Engineer: The target is the co-chaperone DjlA N-terminal domain-containing protein from Limnothrix, with this sequence: MGLLDSVFRKATPDGTITLSSPEAFAAILVIAMAADGYATDEEVRTLRDSLYRMQLFKRFDEEHMAKMIDKLLGIMQSQGPDALFQGAQVALPEDLRETAYAVAADMTLTDGTLDASEQEFLTELASALAISPQTAELLITAMTIKNRG

The starting minibinder is: MSEFDRLKAAYEREKNRLERELAAAAGDSGRRVDIEWKLVAAKLRFYIKILQSPKLQKAYYKWLRSQ

Here is the predicted structure of the unmutated complex.
Amino acid sequence: MGLLDSVFRKATPDGTITLSSPEAFAAILVIAMAADGYATDEEVRTLRDSLYRMQLFKRFDEEHMAKMIDKLLGIMQSQGPDALFQGAQVALPEDLRETAYAVAADMTLTDGTLDASEQEFLTELASALAISPQTAELLITAMTIKNRG
Amino acid sequence: MSEFDRLKAAYEREKNRLERELAAAAGDSGRRVDIEWKLVAAKLRFYIKILQSPKLQKAYYKWLRSQ
């Protein structure tokens, strides 16, 4: 068993979770942090900073962004990570799938290494987001290079 | 005292501390934002520990149902 079983375990919620595009993107990152198994102050700061660099969040001030993340955590706690991921998968704009994967990989590679469970999570994430293995490998390589140093 | 009880108590202590700081920061929007993000981080850390153990997950959902 790894973090994969905990994050992608099917829940049996009543009804479909509806997310906005910003919420869907942020949910992917929250799930990646949960799968990584660490939520250090640095990782939460990286999440915050990654969101603020994107045009998708230009209307969000700091308070609205924190409340959005808290909402997503509440959904994950009440309905499970699988239900949150399914809602994000449906709502995530197609042209942001590779972006979400790249940012999730960047966060996972904070100290430049991937353990086996992190590798498995990123492989499953790429498949779930319909990202080719070739593109996923290129993005992992790019983020590994970025995190040197 | 169970592992879940210890984790929940630790989370509740941190949450209560941060909530008191938030109330004390009325009118200081920069400080309030910092505290809100610390509350997010505390909740995320608590939930991550629960996700990594089927035993903790069972205890957590039992506790939720008792509310």
């Amino acid at each position: 068993m790894g973090l994969l079983d905990s994050v992608f375990r099917k829940a049996t919620p009543d009804g479909t979770i509806t997310l906005s595009s910003p919420e869907a993107f942020a949910a992917i990152l929250v799930i990646a942090m949960a799968a990584d198994g660490y939520a250090t102050d640095e990782e939460v700061r990286t999440l915050r900073d990654s969101l603020y660099r994107m045009q998708l969040f230009k209307r969000f001030d700091e308070e609205h962004m924190a409340k959005m993340i808290d909402k997503l955590l509440g959904i994950m706690q009440s309905q499970g990570p699988d239900a949150l991921f399914q809602g994000a998968q449906v709502a995530l704009p197609e042209d942001l799938r590779e972006t979400a994967y790249a940012v999730a990989a960047d966060m996972t590679l904070t100290d430049g290494t991937l353990d086996a469970s992190e590798q498995e999570f990123l492989t499953e994430l790429a498949s779930a987001l319909a990202i080719s293995p070739q593109t996923a490998e290129l993005l992992i390589t790019a983020m590994t290079i970025k995190n040197r140093g | 005292m169970s592992e879940f009880d210890r984790l929940k108590a630790a989370y509740e202590r941190e949450k209560n501390r941060l909530e008191r700081e938030l109330a004390a920061a009325a009118g200081d929007s920069g400080r309030r934002v910092d505290i809100e993000w610390k509350l997010v981080a505390a909740k995320l850390r608590f939930y991550i520990k629960i996700l990594q153990s089927p035993k903790l997950q069972k205890a957590y959902y039992k506790w939720l149902r008792s509310q």

Analyst: Every structure and every change in binding here is a computational prediction, unconfirmed by measurement.

Engineer: The first trial is L51V in the binder. Is binding up, down or flat?

Analyst: Flat, by prediction, so the starting design stays. L51, on the binder's second helix, only grazes target A34, while the shorter valine rests against target L3. Exchanging one small nonpolar contact for another seems to count for little.

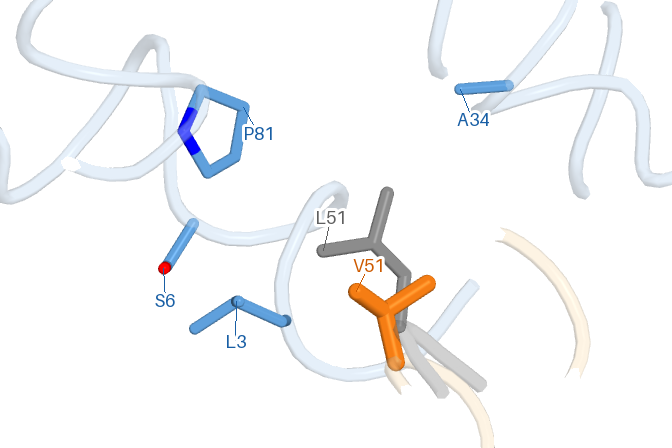
L51V is shown near target L3, S6, A34 and P81, with the old side chain gray, the new one orange and target residues blue. Each close-up shows one of several predicted models, with close polar atoms joined by dashes; the text goes by what most predictions agree on, which may be fewer bonds.

Engineer: If the V40I variant were made, would it lose grip on the target?

Analyst: No, its predicted grip would tighten greatly, and it becomes the best design so far. V40, in helix 2, lies against target A66 and I69. Isoleucine keeps both and, with one more carbon, also reaches target L73. It probably fills this hydrophobic patch more completely, shielding more of it from water. Elsewhere, binder L51 settles against target L3.

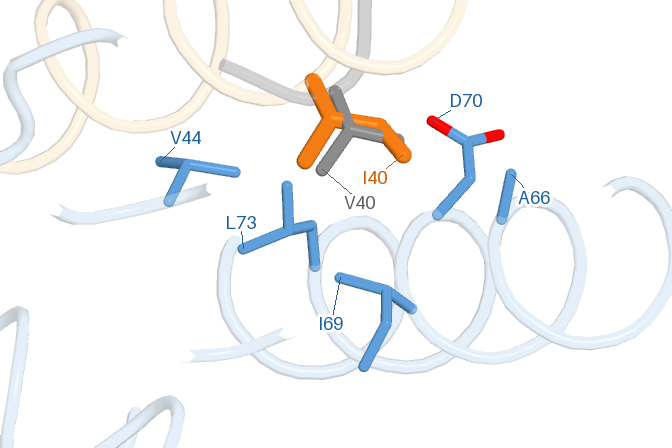
V40I is shown with target V44, A66, I69, D70 and L73.

Engineer: After I40A at that same position, does the binder bind more or less avidly?

Analyst: Far less avidly, the prediction says, so isoleucine stays. Where I40 sits against target A66, I69 and L73, alanine's lone methyl only skims I69 and L73. Predicted binding rises from alanine to valine to isoleucine, which suggests that this spot needs enough nonpolar bulk to bridge the gap to the target helix.

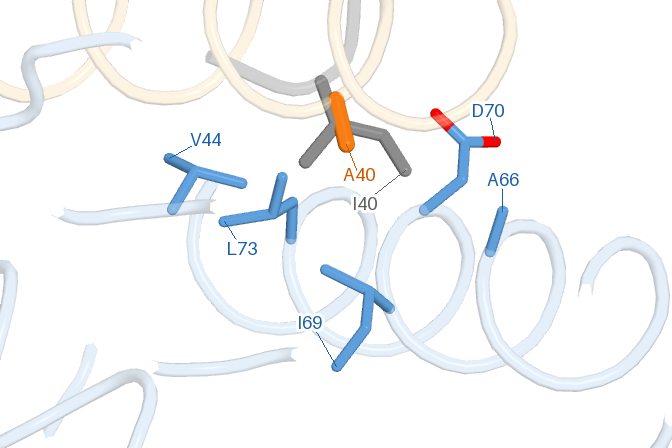
I40A is shown with target V44, A66, I69, D70 and L73.

Engineer: Up, down or flat after E36M?

Analyst: Up, as modelled. E36, in helix 2, holds a negative charge near the likewise negative target E63. Methionine is neutral and lays its flexible chain along target E63, A66 and K67. Even charged residues offer nonpolar stems, so the gain may come from new packing as well as relief of repulsion. Binder D34 also gains a salt bridge to target R48. The best design so far now carries E36M+V40I.

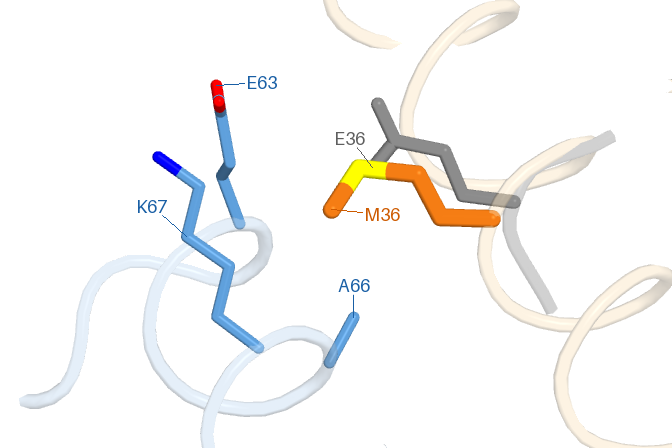
E36M is shown beside target E63, A66 and K67.

Engineer: Would a P54K variant lose grip?

Analyst: No, its grip is expected to stay the same, and the substitution is not kept. Position 54 is in the binder's third helix, and neither proline nor lysine makes lasting contact with the target from there.

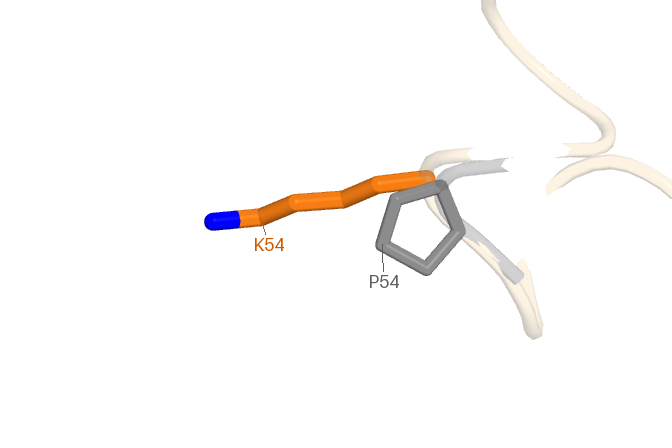
P54K is shown with no target residue near enough to draw.

Engineer: Is binding more or less avid after R32K+D34L+Y47R+R65G?

Analyst: Far less avid in the prediction, so none of these carries forward. The binder docks differently. Its salt bridges from R32 to target E63 and from D34 to target R48 disappear, leaving K32 without a steady partner and L34 just brushing target G80. Binder Y47 lies against target M76 and Q77 and hydrogen-bonds to the M76 backbone, whereas arginine turns to target D41 and the A39 backbone. Binder position 65, in helix 3, has no stable contact either way. Losing several anchors plausibly unseats the binder, but no single substitution can be blamed.

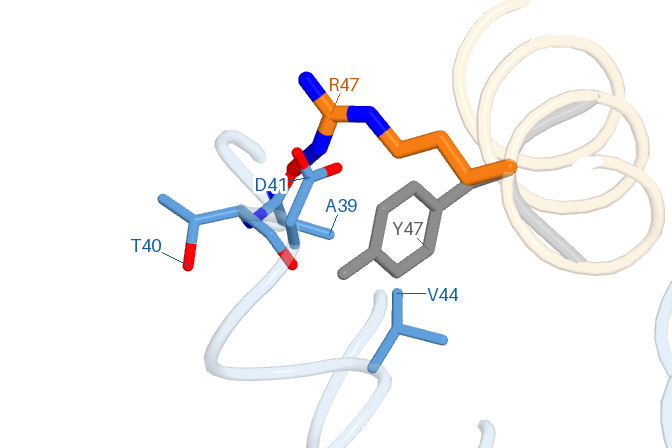
Y47R is shown with target A39, T40, D41 and V44, with the old binder laid onto the new pose.

Engineer: Does E12N send binding up or down, or leave it flat?

Analyst: Predicted binding is flat, and the best design so far is unchanged. Position 12 is in the binder's first helix, where neither glutamate nor asparagine engages the target, so its charge appears dispensable.

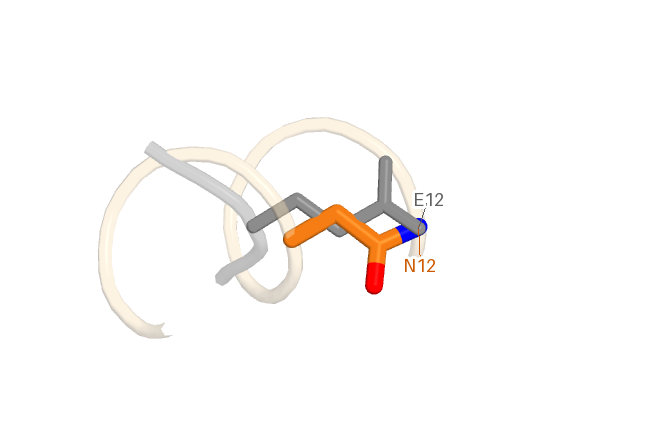
E12N is shown with no target residue close enough to include.

Engineer: Would R31L loosen the binder's hold?

Analyst: No, the computed hold is about the same, so R31 stays. Although it is on helix 2, which supplies most of the interface, neither arginine nor leucine finds a steady partner here. A hydrophobic side chain presumably gains nothing without a surface to cover.

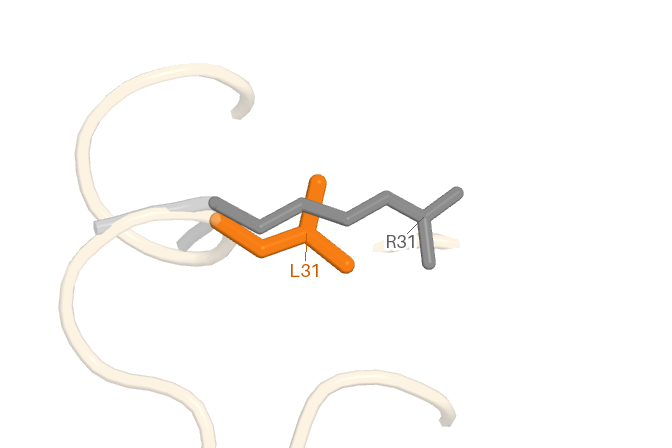
R31L is shown with no target residue within drawing range.

Engineer: After M36Y, does the binder bind more or less avidly?

Analyst: Less avidly, according to the prediction, so methionine remains. Tyrosine meets the same target residues, E63, A66 and K67, so the contacts alone do not explain the drop. Perhaps a rigid ring fits this surface less well than a chain that can bend.

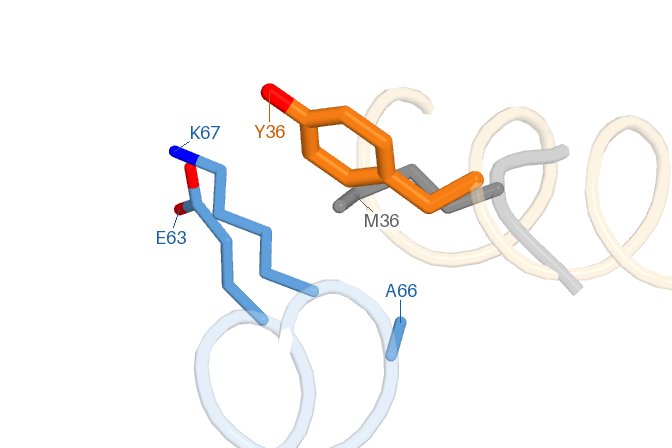
M36Y is shown beside target E63, A66 and K67.

Engineer: And binding after L44E: up, down or flat?

Analyst: Predicted to be sharply down, and the substitution is dropped. Binder L44, in helix 2, nestles among target M33, A39 and L73, and glutamate keeps only M33. A carboxylate is costly to pull out of water, and these nonpolar neighbours probably offer little in return. The bridge from binder D34 to target R48 also goes. New contacts from binder A41 to target D41 and from binder Y60 to the target Q77 backbone do not make up the loss.

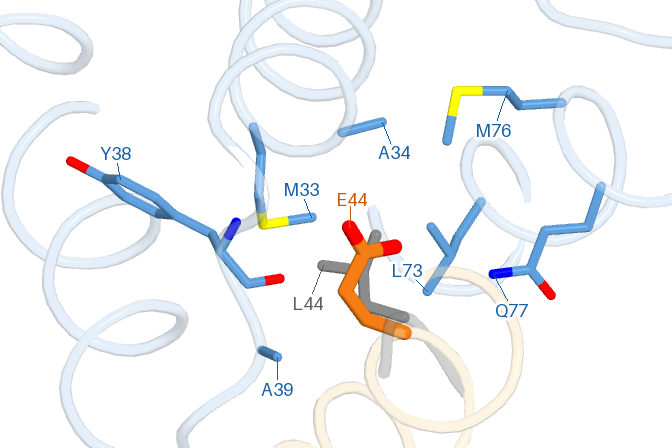
L44E is shown among target residues including M33, A39, L73 and Q77.

Engineer: If the R32S variant were made, would it lose grip?

Analyst: Yes, its modelled grip would loosen, so arginine stays. R32, in helix 2, forms a salt bridge with target E63, while the short, neutral serine makes no steady contact. Since this substitution comes alone, it suggests that the charge pair contributes.

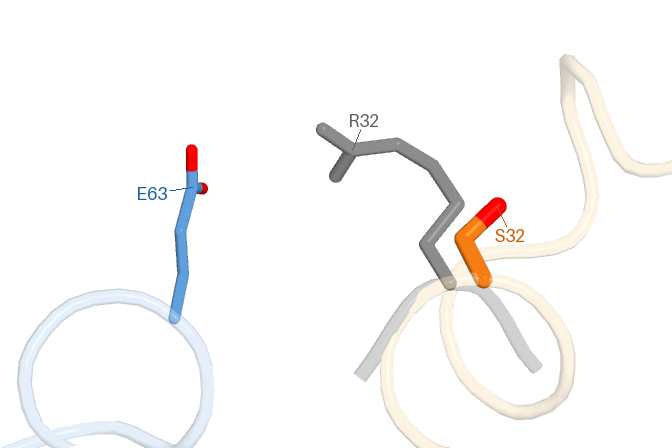
R32S is shown with target E63.

Engineer: Does R32K+R45G+Y47A+L64Y bind more or less avidly?

Analyst: Less avidly, as computed, and the set is not kept. Binder K32 again fails to hold target E63. Binder R45 has a salt bridge to target D41 and a hydrogen bond to the A39 backbone, while glycine merely grazes A39. Binder A47 touches target L73 and Q77 but gives up tyrosine's hold on M76, and Y64 loses leucine's faint contact with target Q77. The binder also shifts: its W37 leaves target V44 and A66 for Y52, and its M36 trades target K67 for E62. The cost cannot be divided among the substitutions.

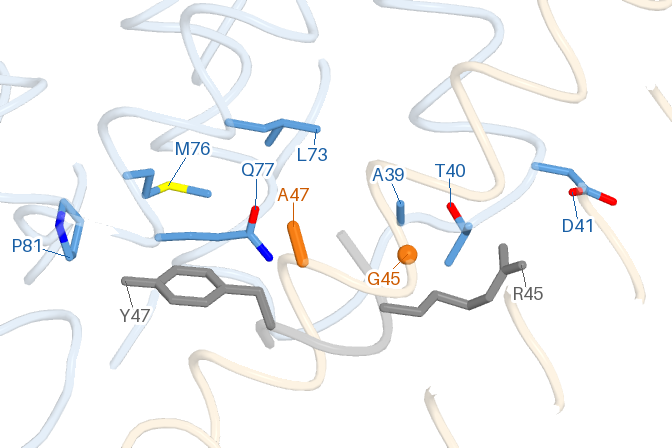
Y47A and R45G are shown with target residues including A39, D41, L73, M76 and Q77.

Engineer: Is binding up, down or flat with Q52K?

Analyst: Flat in the prediction, so Q52 remains. This helix 2 glutamine hardly reaches target G37, whereas lysine lies against it and hydrogen-bonds to its backbone. The added contact brings no clear benefit, perhaps because it only replaces a hydrogen bond to water.

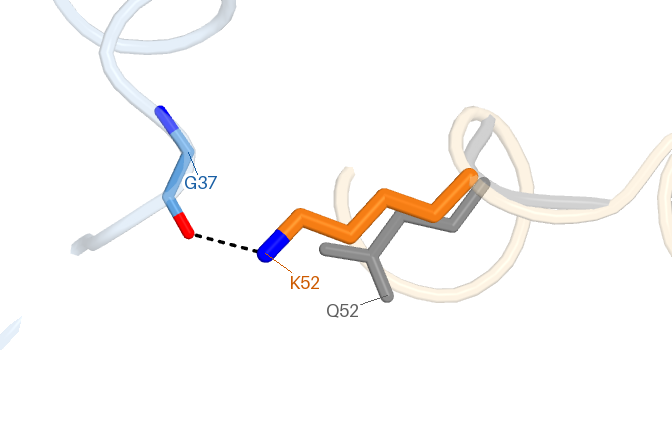
Q52K is shown beside target G37.

Engineer: Would F4L+E12N+L44Y+P54K lose grip on the target?

Analyst: No, its grip is predicted to tighten, and all four substitutions enter the best design so far. Binder Y44 keeps leucine's contacts with target M33 and L73, trades A39 for A34, E43 and V44, and hydrogen-bonds to the backbone of target M33 and Y38. Nearby, binder I48 meets target A39 and binder Q52 bonds to the target G37 backbone, while binder R45 loses its hydrogen bond to A39.

Tyrosine offers a broad ring with a polar tip, which seems suited to a nonpolar site edged by backbone groups. Binder positions 4, 12 and 54 have no steady target contact before or after, and E12N and P54K each make little difference alone. L44Y is therefore the likeliest cause, though no trial isolates it or rules out F4L.

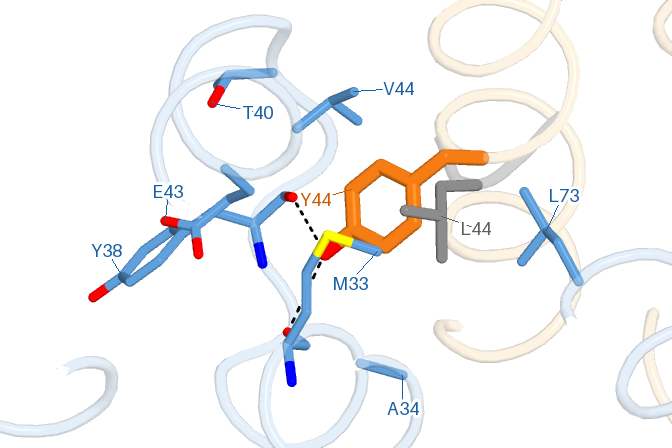
L44Y is shown among target residues including M33, A34, Y38, E43, V44 and L73.

Engineer: After L51K, is binding more or less avid?

Analyst: Apparently neither; predicted binding looks unchanged, and leucine stays. Binder L51 rests on target L3. With lysine the binder adopts another pose, in which K51 hydrogen-bonds to the backbone of target L3 and D5, lies against V7 and F8, and pairs with D82. These contacts belong to a different arrangement, so they cannot be read as additions to the old interface.

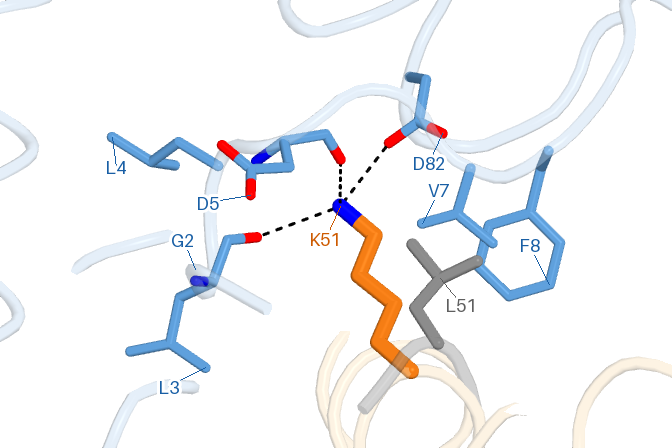
L51K is shown with target residues including L3, D5, V7, F8 and D82, with the old binder overlaid on the new pose.

Engineer: Up, down or flat for V33P+M36W+K49E+Q52Y?

Analyst: Down, by prediction, so none is kept. All four are in helix 2. Binder P33 retains target E62 but loses E63, and W36 retains target E63 and A66 but loses K67. Binder E49, like lysine, only skims target A39. Binder Y52 goes beyond glutamine's bond to the target G37 backbone, also bonding to the A34 and A35 backbone and touching L3. Binder L51 gains target L4, but the bridge from binder R32 to target E63 breaks. Proline may disturb the helix, and another ring at 36 echoes M36Y, though neither explanation is isolated here.

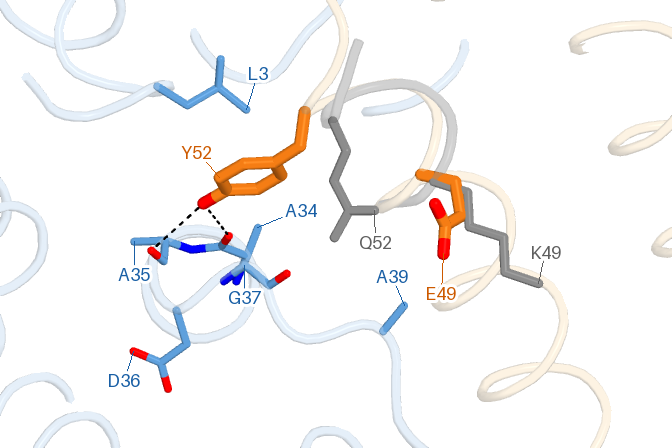
Q52Y and K49E are shown with target L3, A34, A35, D36, G37 and A39.

Engineer: Would V33I weaken the grip?

Analyst: No, the expected grip is about the same, and valine stays. Both side chains lie against target E62 and E63, so the extra carbon finds no new partner. Elsewhere, binder A41 moves from target V44 to D41, and binder K43 gains a backbone hydrogen bond with target Q77. Binder R32 and Q52 lose their links to target E63 and G37, respectively. These changes may roughly cancel.

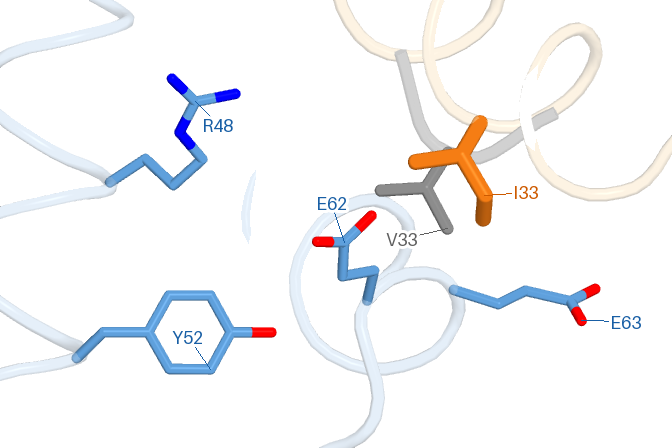
V33I is shown with target R48, Y52, E62 and E63.

Engineer: After W37F+K43M+Y44K+Y60T, does the binder bind more or less avidly?

Analyst: Far less avidly, as modelled, so the set is discarded. The binder sits differently on the target. Its W37 spans target V44, R48, A66 and I69, while the smaller F37 meets V30, V44, L47 and I69. Binder M43 touches target L73, M76 and Q77 but cannot replace lysine's salt bridge to D70. Binder K44 bonds to the backbone of target I31 and M33 and lies against I31 and M76, abandoning the ring's packing. Binder T60 loses tyrosine's hydrogen bond and contact with target Q77. Less aromatic surface and a charge at 44 are plausible causes, but their effects are entangled.

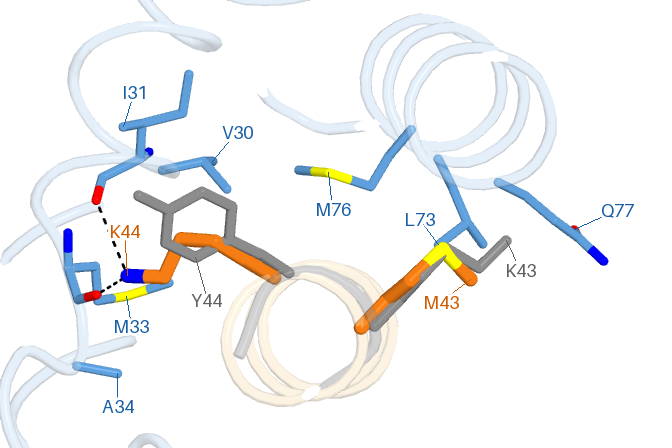
Y44K and K43M are shown with target residues including I31, M33, L73, M76 and Q77, with the old binder laid onto the new pose.

Engineer: Which design is best overall?

Analyst: The one carrying F4L+E12N+E36M+V40I+L44Y+P54K. It is predicted to bind far better than the start, with a confidently modelled interface. Its sequence is: MSELDRLKAAYNREKNRLERELAAAAGDSGRRVDIMWKLIAAKYRFYIKILQSKKLQKAYYKWLRSQ

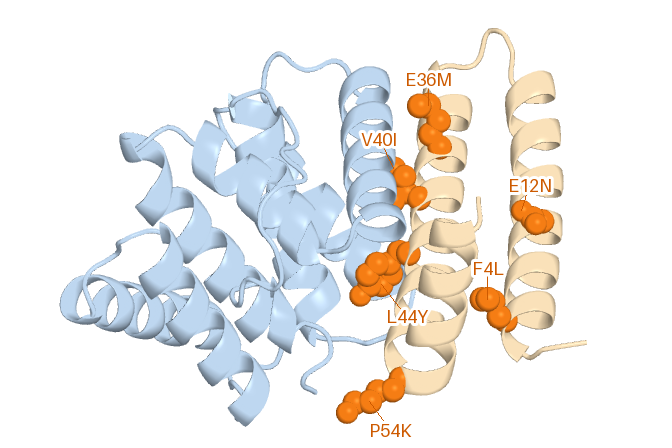
The whole final complex is shown with the target pale blue, the binder pale orange and the side chains that differ from the start as orange spheres.

Engineer: What does this target want from a binder?

Analyst: The predictions favor a well-filled hydrophobic face on binder helix 2. The clearest evidence is for isoleucine at 40, against the target helix bearing A66 and I69, and flexible, neutral methionine at 36, along target E63, A66 and K67. Tyrosine at 44 appears to add packing and backbone hydrogen bonds around target M33 and Y38. Binder W37 covers target V44 and I69, while binder Y47 and Y60 gather around target Q77, although support for all these aromatics comes from combined substitutions.

Around that core, the predictions favor complementary charges: binder R32, D34, K43 and R45 opposite target E63, R48, D70 and D41, respectively, with only R32 examined alone. They disfavor alanine at 40, glutamate or tyrosine at 36, loss of arginine at 32, and glutamate or possibly any charge at 44. Single substitutions away from the interface, or at its edges at 33, 51 and 52, change predicted binding little, so the priority is to fit the nonpolar core and preserve the charge pairs around it.